The starting design was a helical minibinder of 64 residues, modelled against peptidase S1 from Maricaulis. No experiment lies behind what follows: every structure and every verdict on binding was computed.

Target sequence: MKRLAIIAGLACLIINGSASAQTFGSVNLRAGFTPDPYRTTITSGGAISARNLFTNCTGWVADAVDFAVYYSAGNYNLTISATSQADTTLIVQAPNGQFYCDDDSGPGLNPTITIGNPGSGAYSVWVGSYRQGEYAQATLSVSEIGQR

Starting design: EPSEETYREMDEEFDRLMEQNGGGNDGFEKAMQQLFKKFPAAAARLSMLDMLKMLRKWKKRKKS

Computed backbone of the complex, before any changes:
Amino acid sequence: MKRLAIIAGLACLIINGSASAQTFGSVNLRAGFTPDPYRTTITSGGAISARNLFTNCTGWVADAVDFAVYYSAGNYNLTISATSQADTTLIVQAPNGQFYCDDDSGPGLNPTITIGNPGSGAYSVWVGSYRQGEYAQATLSVSEIGQR
Amino acid sequence: EPSEETYREMDEEFDRLMEQNGGGNDGFEKAMQQLFKKFPAAAARLSMLDMLKMLRKWKKRKKS
Repeated sequence: MKRLAIIAGLACLIINGSASAQTFGSVNLRAGFTPDPYRTTITSGGAISARNLFTNCTGWVADAVDFAVYYSAGNYNLTISATSQADTTLIVQAPNGQFYCDDDSGPGLNPTITIGNPGSGAYSVWVGSYRQGEYAQATLSVSEIGQR
Repeated sequence: EPSEETYREMDEEFDRLMEQNGGGNDGFEKAMQQLFKKFPAAAARLSMLDMLKMLRKWKKRKKS
């Protein structure tokens, strides 16, 4: 028996979401940006299991985008990573709509995504927690010179 | 800011794209990429819960 309320389209949620689009802010970066990497602090985690939407994504993420990168592309790869004492996950939506999930990490348990031939536009970032109900401080890094 | 009509049109197009891409979570990823191309401003404002509700609404309709 299906007693779940059906949301009658997206209009109500979308209208109300415009005032606080990213929880931890945004940055405008142009190719060649300094400092590289660009770093900012966010809190990982959320109530939504990424597996419910995406076949290859894991972790528990927030509803709102955690951070946005407005990128003006050049001839560099774009690497987005998160570091934390907790086990975190990473989802990035590129301007062309492509979703990227953890590409099996940088060193240790730190998720890393490298996008080749990145387009100009908005990159939406969610930093999840591997464990349900865990919320941890993480440093989000954006780099054109790669992460080691 | 996209209009309410734009969001309604995007929701209708999502249903068409899901059918075109074979449904399911794999179809969802493809449908969202195509939706982003057609409605870049509106799709960029979708939250994770918005996307989950769109997928669940589509799945519920197909079970009926």

The binder met the target with its second and fourth helices. On the second, binder Phe28 lay against target Leu53 and Phe54, Asp26 and Glu29 hydrogen-bonded to target Thr55, and Gln33 and Phe36 reached target Gly97. On the fourth, binder Met48 sat among target Ile48, Leu53, Phe54, Val61 and Trp126, while Met51, Leu52 and Leu55 gathered around target Leu53. Binder Ser47 and the backbone of Met48 and Leu49 hydrogen-bonded to target Asp63. Below, residues belong to the binder unless marked as the target's.

## Mutant 1: position 46

Mutating leucine 46 to valine decreased predicted affinity, and the mutant could not be placed reliably. This loop residue had no consistent contact with the target, so the contacts do not explain the loss.

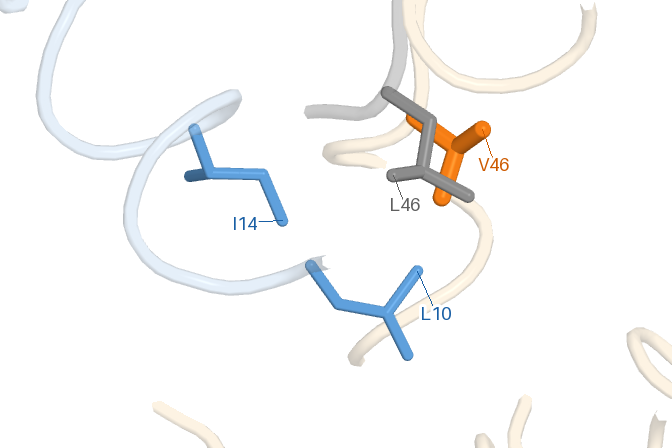
Leucine 46 to valine near target Leu10 and Ile14, with the old side chain gray, the new one orange and target residues blue. These views use one predicted model apiece and draw its polar contacts as dashes; the text follows the consensus of the predictions, so the two can differ.

## Mutant 2: positions 36 and 48

With phenylalanine 36 changed to methionine and methionine 48 to alanine, the binder was predicted to bind far more weakly. No dependable pose emerged. Phe36 had rested on target Gln93 and Gly97, and Met48 had filled a hydrophobic pocket. Alanine would leave that pocket largely empty, although the two effects could not be separated.

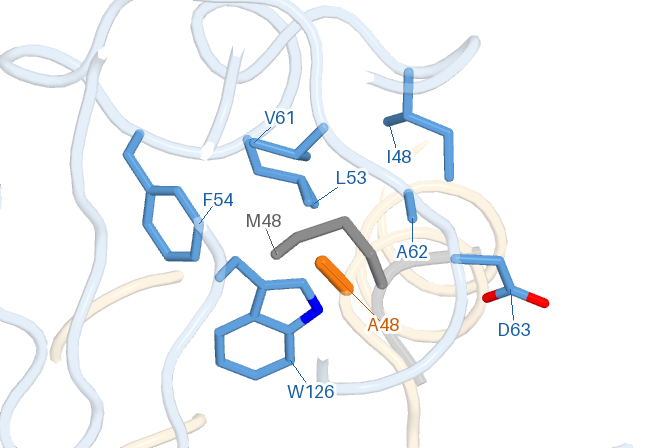
Methionine 48 to alanine, laid onto the earlier pose, among target Ile48, Leu53, Phe54, Val61 and Trp126.

## Mutant 3: positions 4, 7, 33 and 50

Combining glutamate 4 to lysine, tyrosine 7 to methionine, glutamine 33 to glutamate and aspartate 50 to tyrosine left predicted affinity about unchanged. The first two lay off the interface, on the first helix. Glu33 only grazed target Asn96 and Gly97, Tyr50 gave up a marginal contact with target Asp63, and Met48 and Leu55 slipped off target Leu53. The starting design remained the running best.

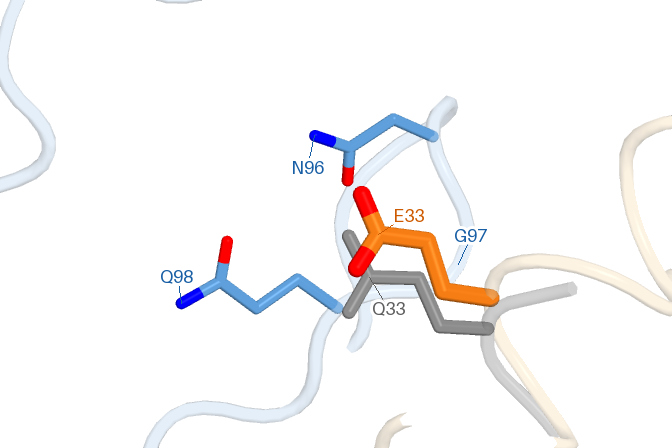
Glutamine 33 to glutamate beside target Asn96, Gly97 and Gln98.

## Mutant 4: positions 4, 29, 45 and 55

A mutant carrying glutamate 4 to arginine, glutamate 29 to valine, arginine 45 to glutamine and leucine 55 to methionine was comparable by the score and was not kept. Arg4 and Gln45 made no lasting contact. As the binder moved, positions 26 and 29 lost their hydrogen bonds to target Thr55, and Met55 merely brushed target Leu53. A new hydrogen bond from Gln33 to target Gln98 may have compensated.

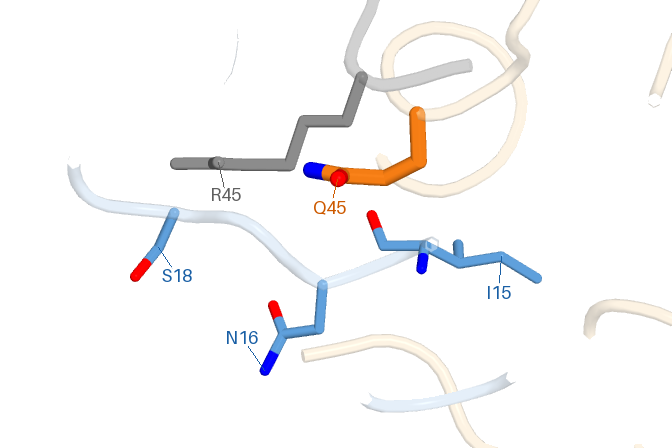
Arginine 45 to glutamine near target Ile15, Asn16 and Ser18.

## Mutant 5: position 25

Changing asparagine 25 to lysine increased predicted affinity, giving a new running best. From the second helix, asparagine had only skimmed the target stretch from Arg51 to Thr55. Lysine lay along target Leu53 and Phe54 and hydrogen-bonded to the backbone of target Arg51. Its hydrocarbon stem and polar tip probably suited this mixed surface.

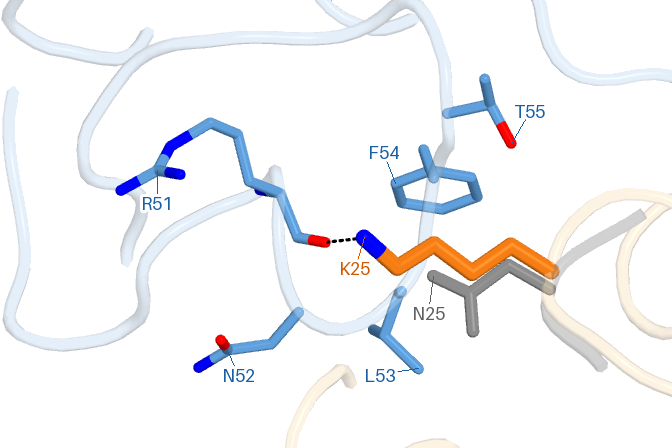
Asparagine 25 to lysine along target Arg51 to Thr55.

## Mutant 6: position 25

Lysine 25 to arginine underperformed in silico. Arginine kept the bond to the target Arg51 backbone and the contact with target Leu53, but left target Phe54 as the binder repositioned. Since the charge was unchanged, fit seemed the likelier cause.

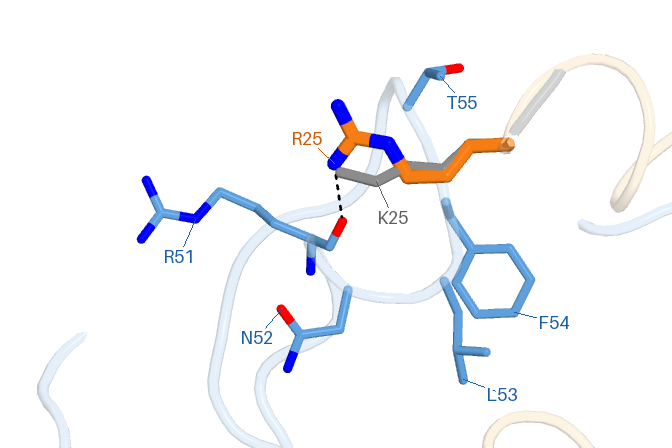
Lysine 25 to arginine beside target Arg51, Leu53 and Phe54, with the old binder laid onto the new pose.

## Mutant 7: position 52

With leucine 52 mutated to isoleucine, the binder was predicted to bind more tightly and became the running best. Both side chains met target Asn52 and Leu53 from the fourth helix. The binder settled differently and Asp26 lost its hydrogen bond to target Thr55, leaving the gain without an evident explanation.

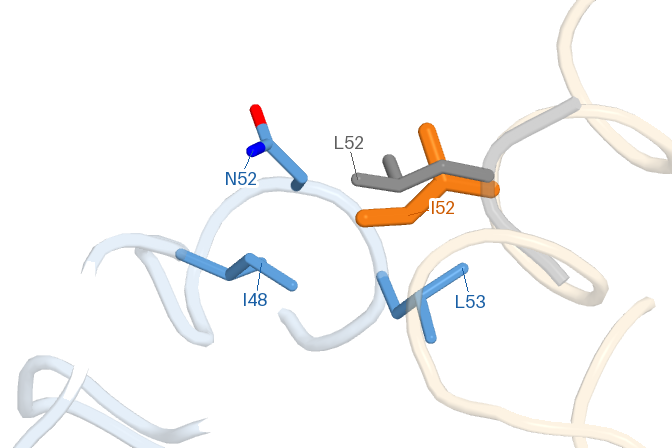
Leucine 52 to isoleucine near target Ile48, Asn52 and Leu53.

## Mutant 8: position 48

Predicted affinity fell sharply when methionine 48 was changed to aspartate. The model found no convincing placement. A short, charged side chain would be costly to bury among target Ile48, Leu53, Val61 and Trp126, and might also repel target Asp63.

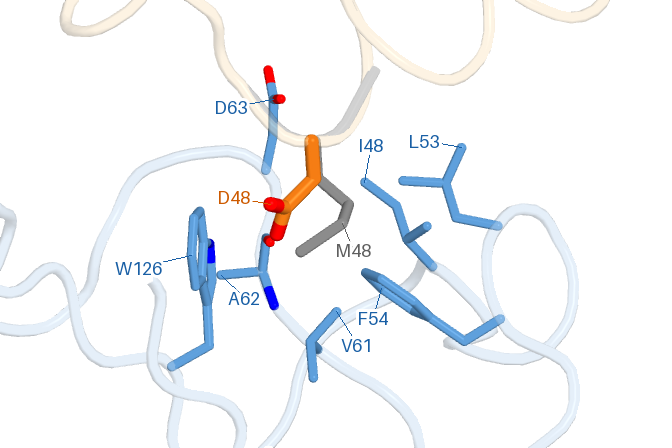
Methionine 48 to aspartate, laid onto the earlier pose, among target Ile48, Val61, Asp63 and Trp126.

## Mutant 9: positions 28, 47, 48 and 55

Together, phenylalanine 28 to tyrosine, serine 47 to alanine, methionine 48 to arginine and leucine 55 to lysine were far inferior by the score. The binding position became uncertain. Arginine would bring charge into the hydrophobic pocket, alanine could not repeat serine's hydrogen bond to target Asp63, and the other two added polarity near target Leu53. No single mutation could be blamed.

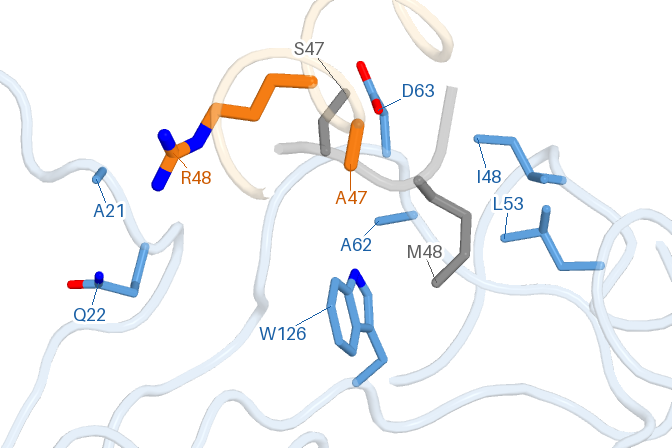
Methionine 48 to arginine and serine 47 to alanine, laid onto the earlier pose, near target Ile48, Asp63 and Trp126.

## Mutant 10: position 48

Methionine 48 to leucine greatly decreased predicted affinity. Leucine still touched target Leu53 and Trp126 but no longer reached target Ile48 or Val61. The backbone-to-backbone hydrogen bond with target Asp63 disappeared, as did the packing of Ser47 against that residue. Hydrophobicity alone was apparently insufficient, and the pocket seemed to need methionine's long, flexible, unbranched chain.

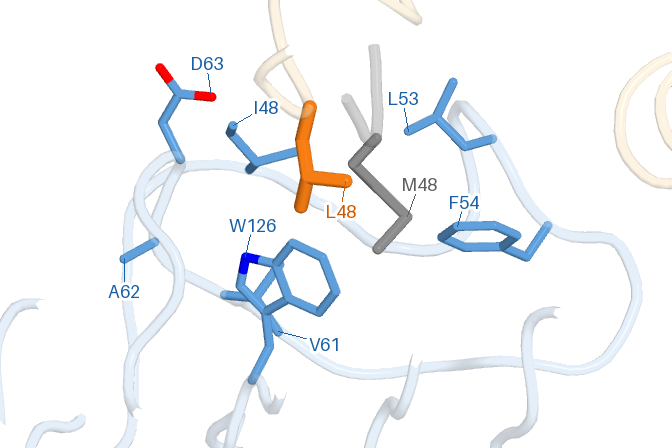
Methionine 48 to leucine among target Ile48, Leu53, Val61, Asp63 and Trp126.

## Mutant 11: position 32

Mutating methionine 32 to glutamate gave a binder predicted to bind much more weakly. It had no trustworthy pose. Met32, on the second helix, had covered target Phe99, and a carboxylate would probably shed water there with little in return.

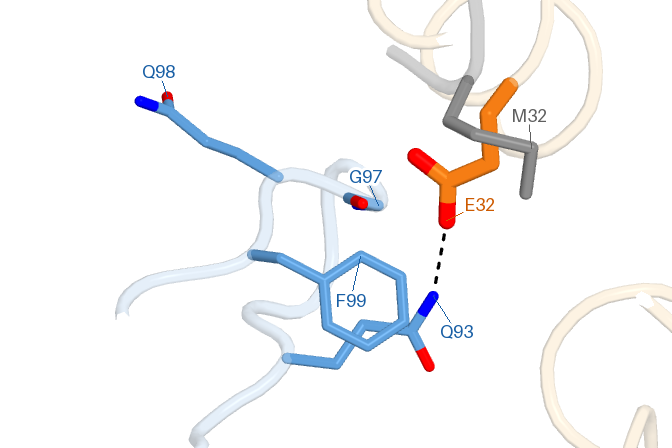
Methionine 32 to glutamate near target Gln93, Gln98 and Phe99.

## Mutant 12: positions 44 and 47

Alanine 44 to glutamate with serine 47 to asparagine outperformed the running best in silico and replaced it. Glu44 reached from the third helix to target Ala122, where alanine had made no regular contact. In the adjoining loop, Asn47 gave up serine's hydrogen bond but lay against both target Asp63 and Ala64. The wider footprint may explain the gain, though neither mutation was tested alone.

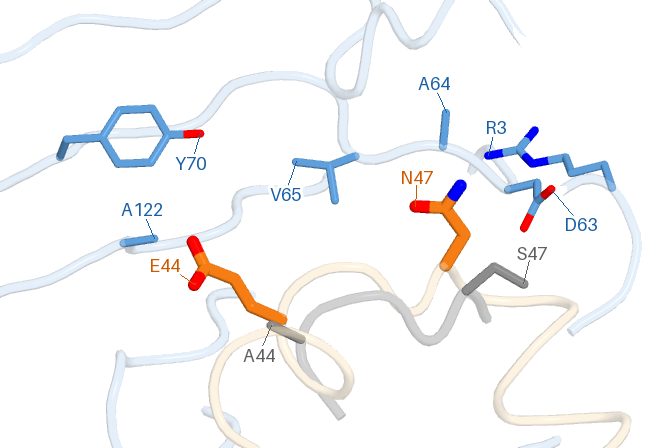
Serine 47 to asparagine and alanine 44 to glutamate near target Asp63, Ala64 and Ala122.

## Mutant 13: position 36

Predicted affinity rose with phenylalanine 36 to histidine, which was carried forward. Histidine stayed against target Asn96 and Gly97 but no longer leaned on target Gln93. No contact was gained, so the cause was unclear, though a smaller, polar ring may suit this polar edge.

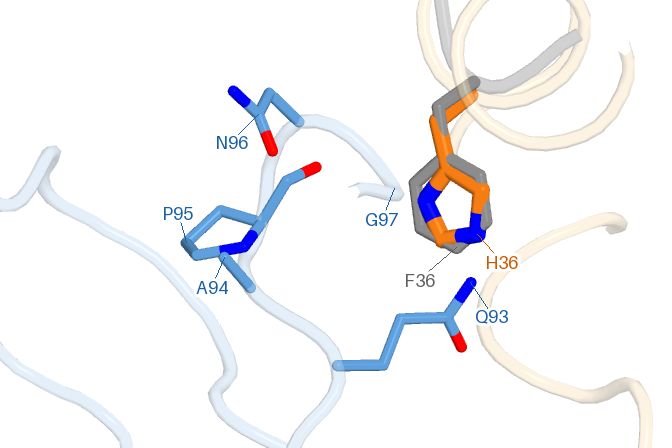
Phenylalanine 36 to histidine beside target Gln93, Asn96 and Gly97.

## Mutant 14: position 28

Phenylalanine 28 to isoleucine underperformed by a wide margin in silico. The side chain traded target Leu53 for Phe54, and the binder moved. Lys25 lost its hold on target Arg51 and Leu53, and Glu29 left target Phe54. New contacts elsewhere, including a hydrogen bond from Glu44 to target Tyr70, did not make up the loss. The phenyl ring probably helped seat the second helix.

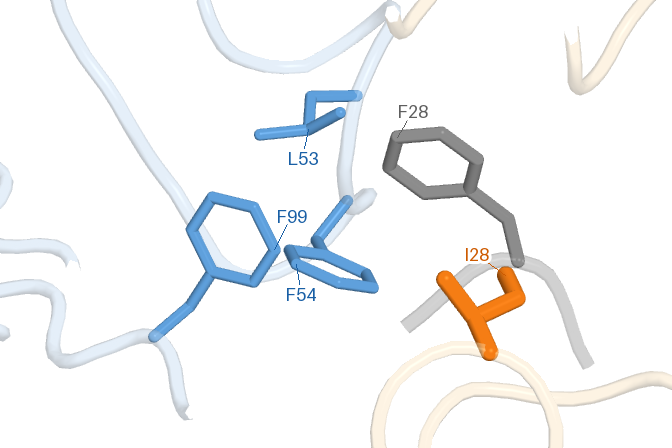
Phenylalanine 28 to isoleucine beside target Leu53, Phe54 and Phe99.

## Mutant 15: position 33

Glutamine 33 to methionine made no clear difference to predicted affinity and was not retained. Both residues rested on target Gly97 and Gln98, suggesting that the amide was dispensable.

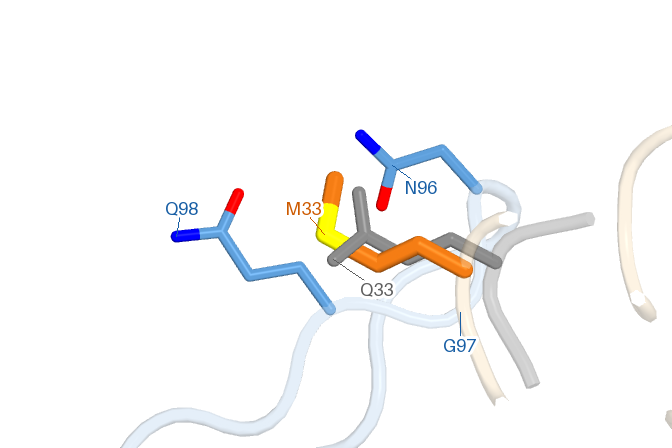
Glutamine 33 to methionine beside target Asn96, Gly97 and Gln98.

## Mutant 16: positions 28, 29, 46 and 47

The combination of phenylalanine 28 to tryptophan, glutamate 29 to valine, leucine 46 to aspartate and asparagine 47 to arginine was far inferior by the score. No arrangement was modelled with confidence. Tryptophan may have crowded target Leu53, but the contacts of position 29 with target Phe54 and position 47 with target Asp63 and Ala64 were also at stake, so the cause remained open.

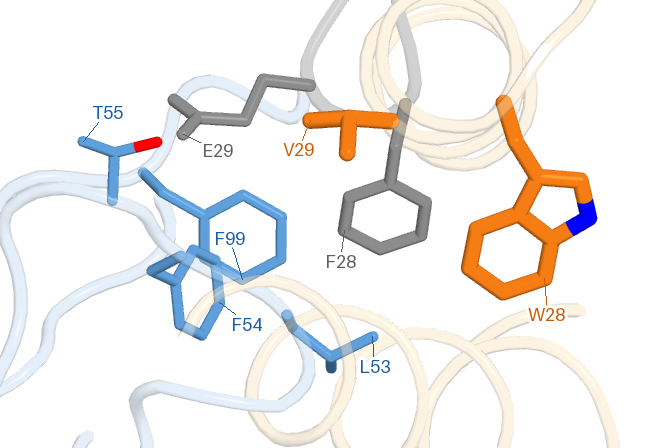
Phenylalanine 28 to tryptophan and glutamate 29 to valine, laid onto the earlier pose, near target Leu53, Phe54, Thr55 and Phe99.

## Mutant 17: position 51

Shortening methionine 51 to alanine caused a large decrease in predicted affinity. The binder lost any well-defined placement. From the fourth helix, Met51 had bridged target Leu53 and Phe99, a gap that a methyl group presumably could not fill.

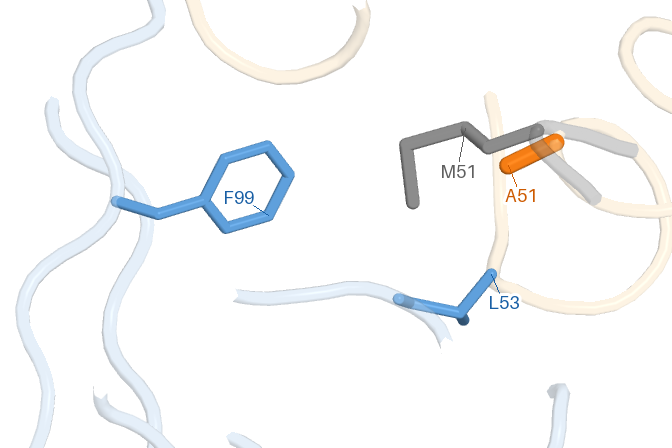
Methionine 51 to alanine near target Leu53 and Phe99.

## Mutant 18: positions 25, 49, 52 and 55

Lysine 25 to histidine, leucine 49 to arginine, isoleucine 52 back to leucine and leucine 55 to tyrosine together proved superior by the score, and all entered the running best. His25 stayed on target Leu53 and Phe54, exchanging the bond to target Arg51 for hydrogen bonds to Thr55 and the Asn52 backbone of the target. Tyr55 rested on target Leu53, which leucine had only grazed. Arg49 and Leu52 kept their predecessors' contacts, with Arg49 placing a positive charge near target Asp63.

In the adjusted pose, Phe28 gained target Phe54, Met51 moved from target Leu53 to Trp126, and Glu44 left target Ala122. His25 and Tyr55 were plausible contributors, but neither was isolated.

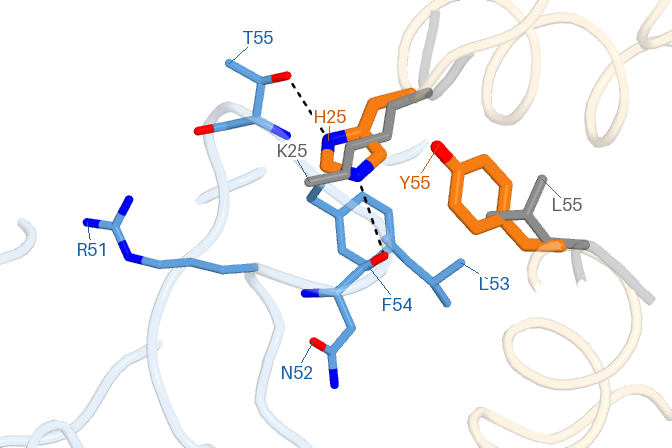
Lysine 25 to histidine and leucine 55 to tyrosine along target Arg51 to Thr55.

## Mutant 19: positions 32 and 33

With methionine 32 changed to alanine and glutamine 33 to tyrosine, the binder was predicted to bind more weakly. Ala32 still touched target Phe99, Tyr33 exchanged target Gly97 for Asn96 while keeping Gln98, and Glu44 regained target Ala122. Thinner coverage of target Phe99 may have been responsible, though tyrosine could have contributed.

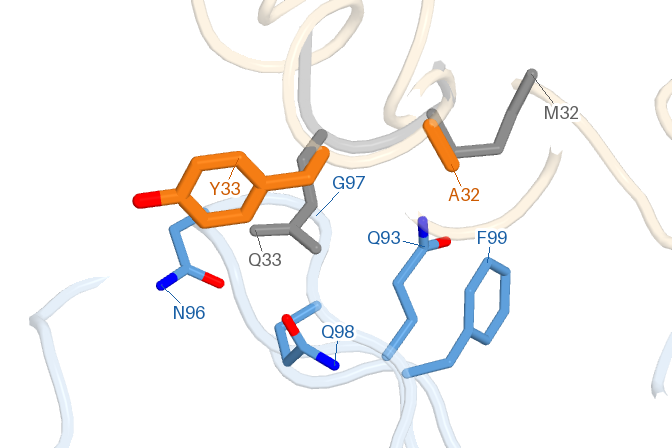
Glutamine 33 to tyrosine and methionine 32 to alanine near target Asn96, Gly97, Gln98 and Phe99.

## The overall best and the target's preferences

Mutant 18 was the overall best, far superior to the start by the score and with a confidently modelled interface. It differed from the start by His25, His36, Glu44, Asn47, Arg49 and Tyr55.

Final design: EPSEETYREMDEEFDRLMEQNGGGHDGFEKAMQQLHKKFPAAAERLNMRDMLKMYRKWKKRKKS

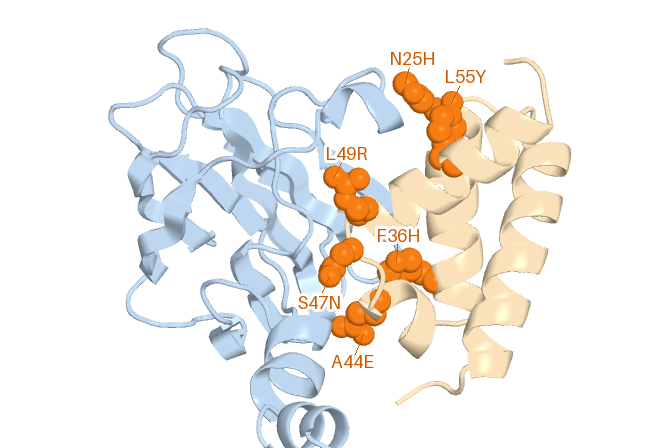
The final complex, with the target pale blue, the binder pale orange and side chains that differ from the start as orange spheres.

The predictions favored a hydrophobic center. Met48 filled the pocket formed by target Ile48, Phe54, Val61 and Trp126 while its backbone bonded to target Asp63. Phe28, Met32 and Met51 covered target Phe99, and Phe28, Leu52 and Tyr55 enclosed target Leu53.

At the rim, the predictions favored side chains able both to pack and to hydrogen-bond. Position 25 did best with lysine or, alongside other mutations, histidine, each of which reached target Phe54. Position 36 preferred histidine, which bonded to target Gln93 in the final model. Asn47 and Arg49 fitted beside target Asp63, though only tested in combinations, and position 33 accepted glutamine or methionine.

The predictions argued against charge at positions 32 and 48, a shortened side chain at 51, arginine at 25 and valine at 46. Even hydrophobic replacements fared poorly at 28 and 48, where the target appeared to select for the particular shapes of phenylalanine and methionine.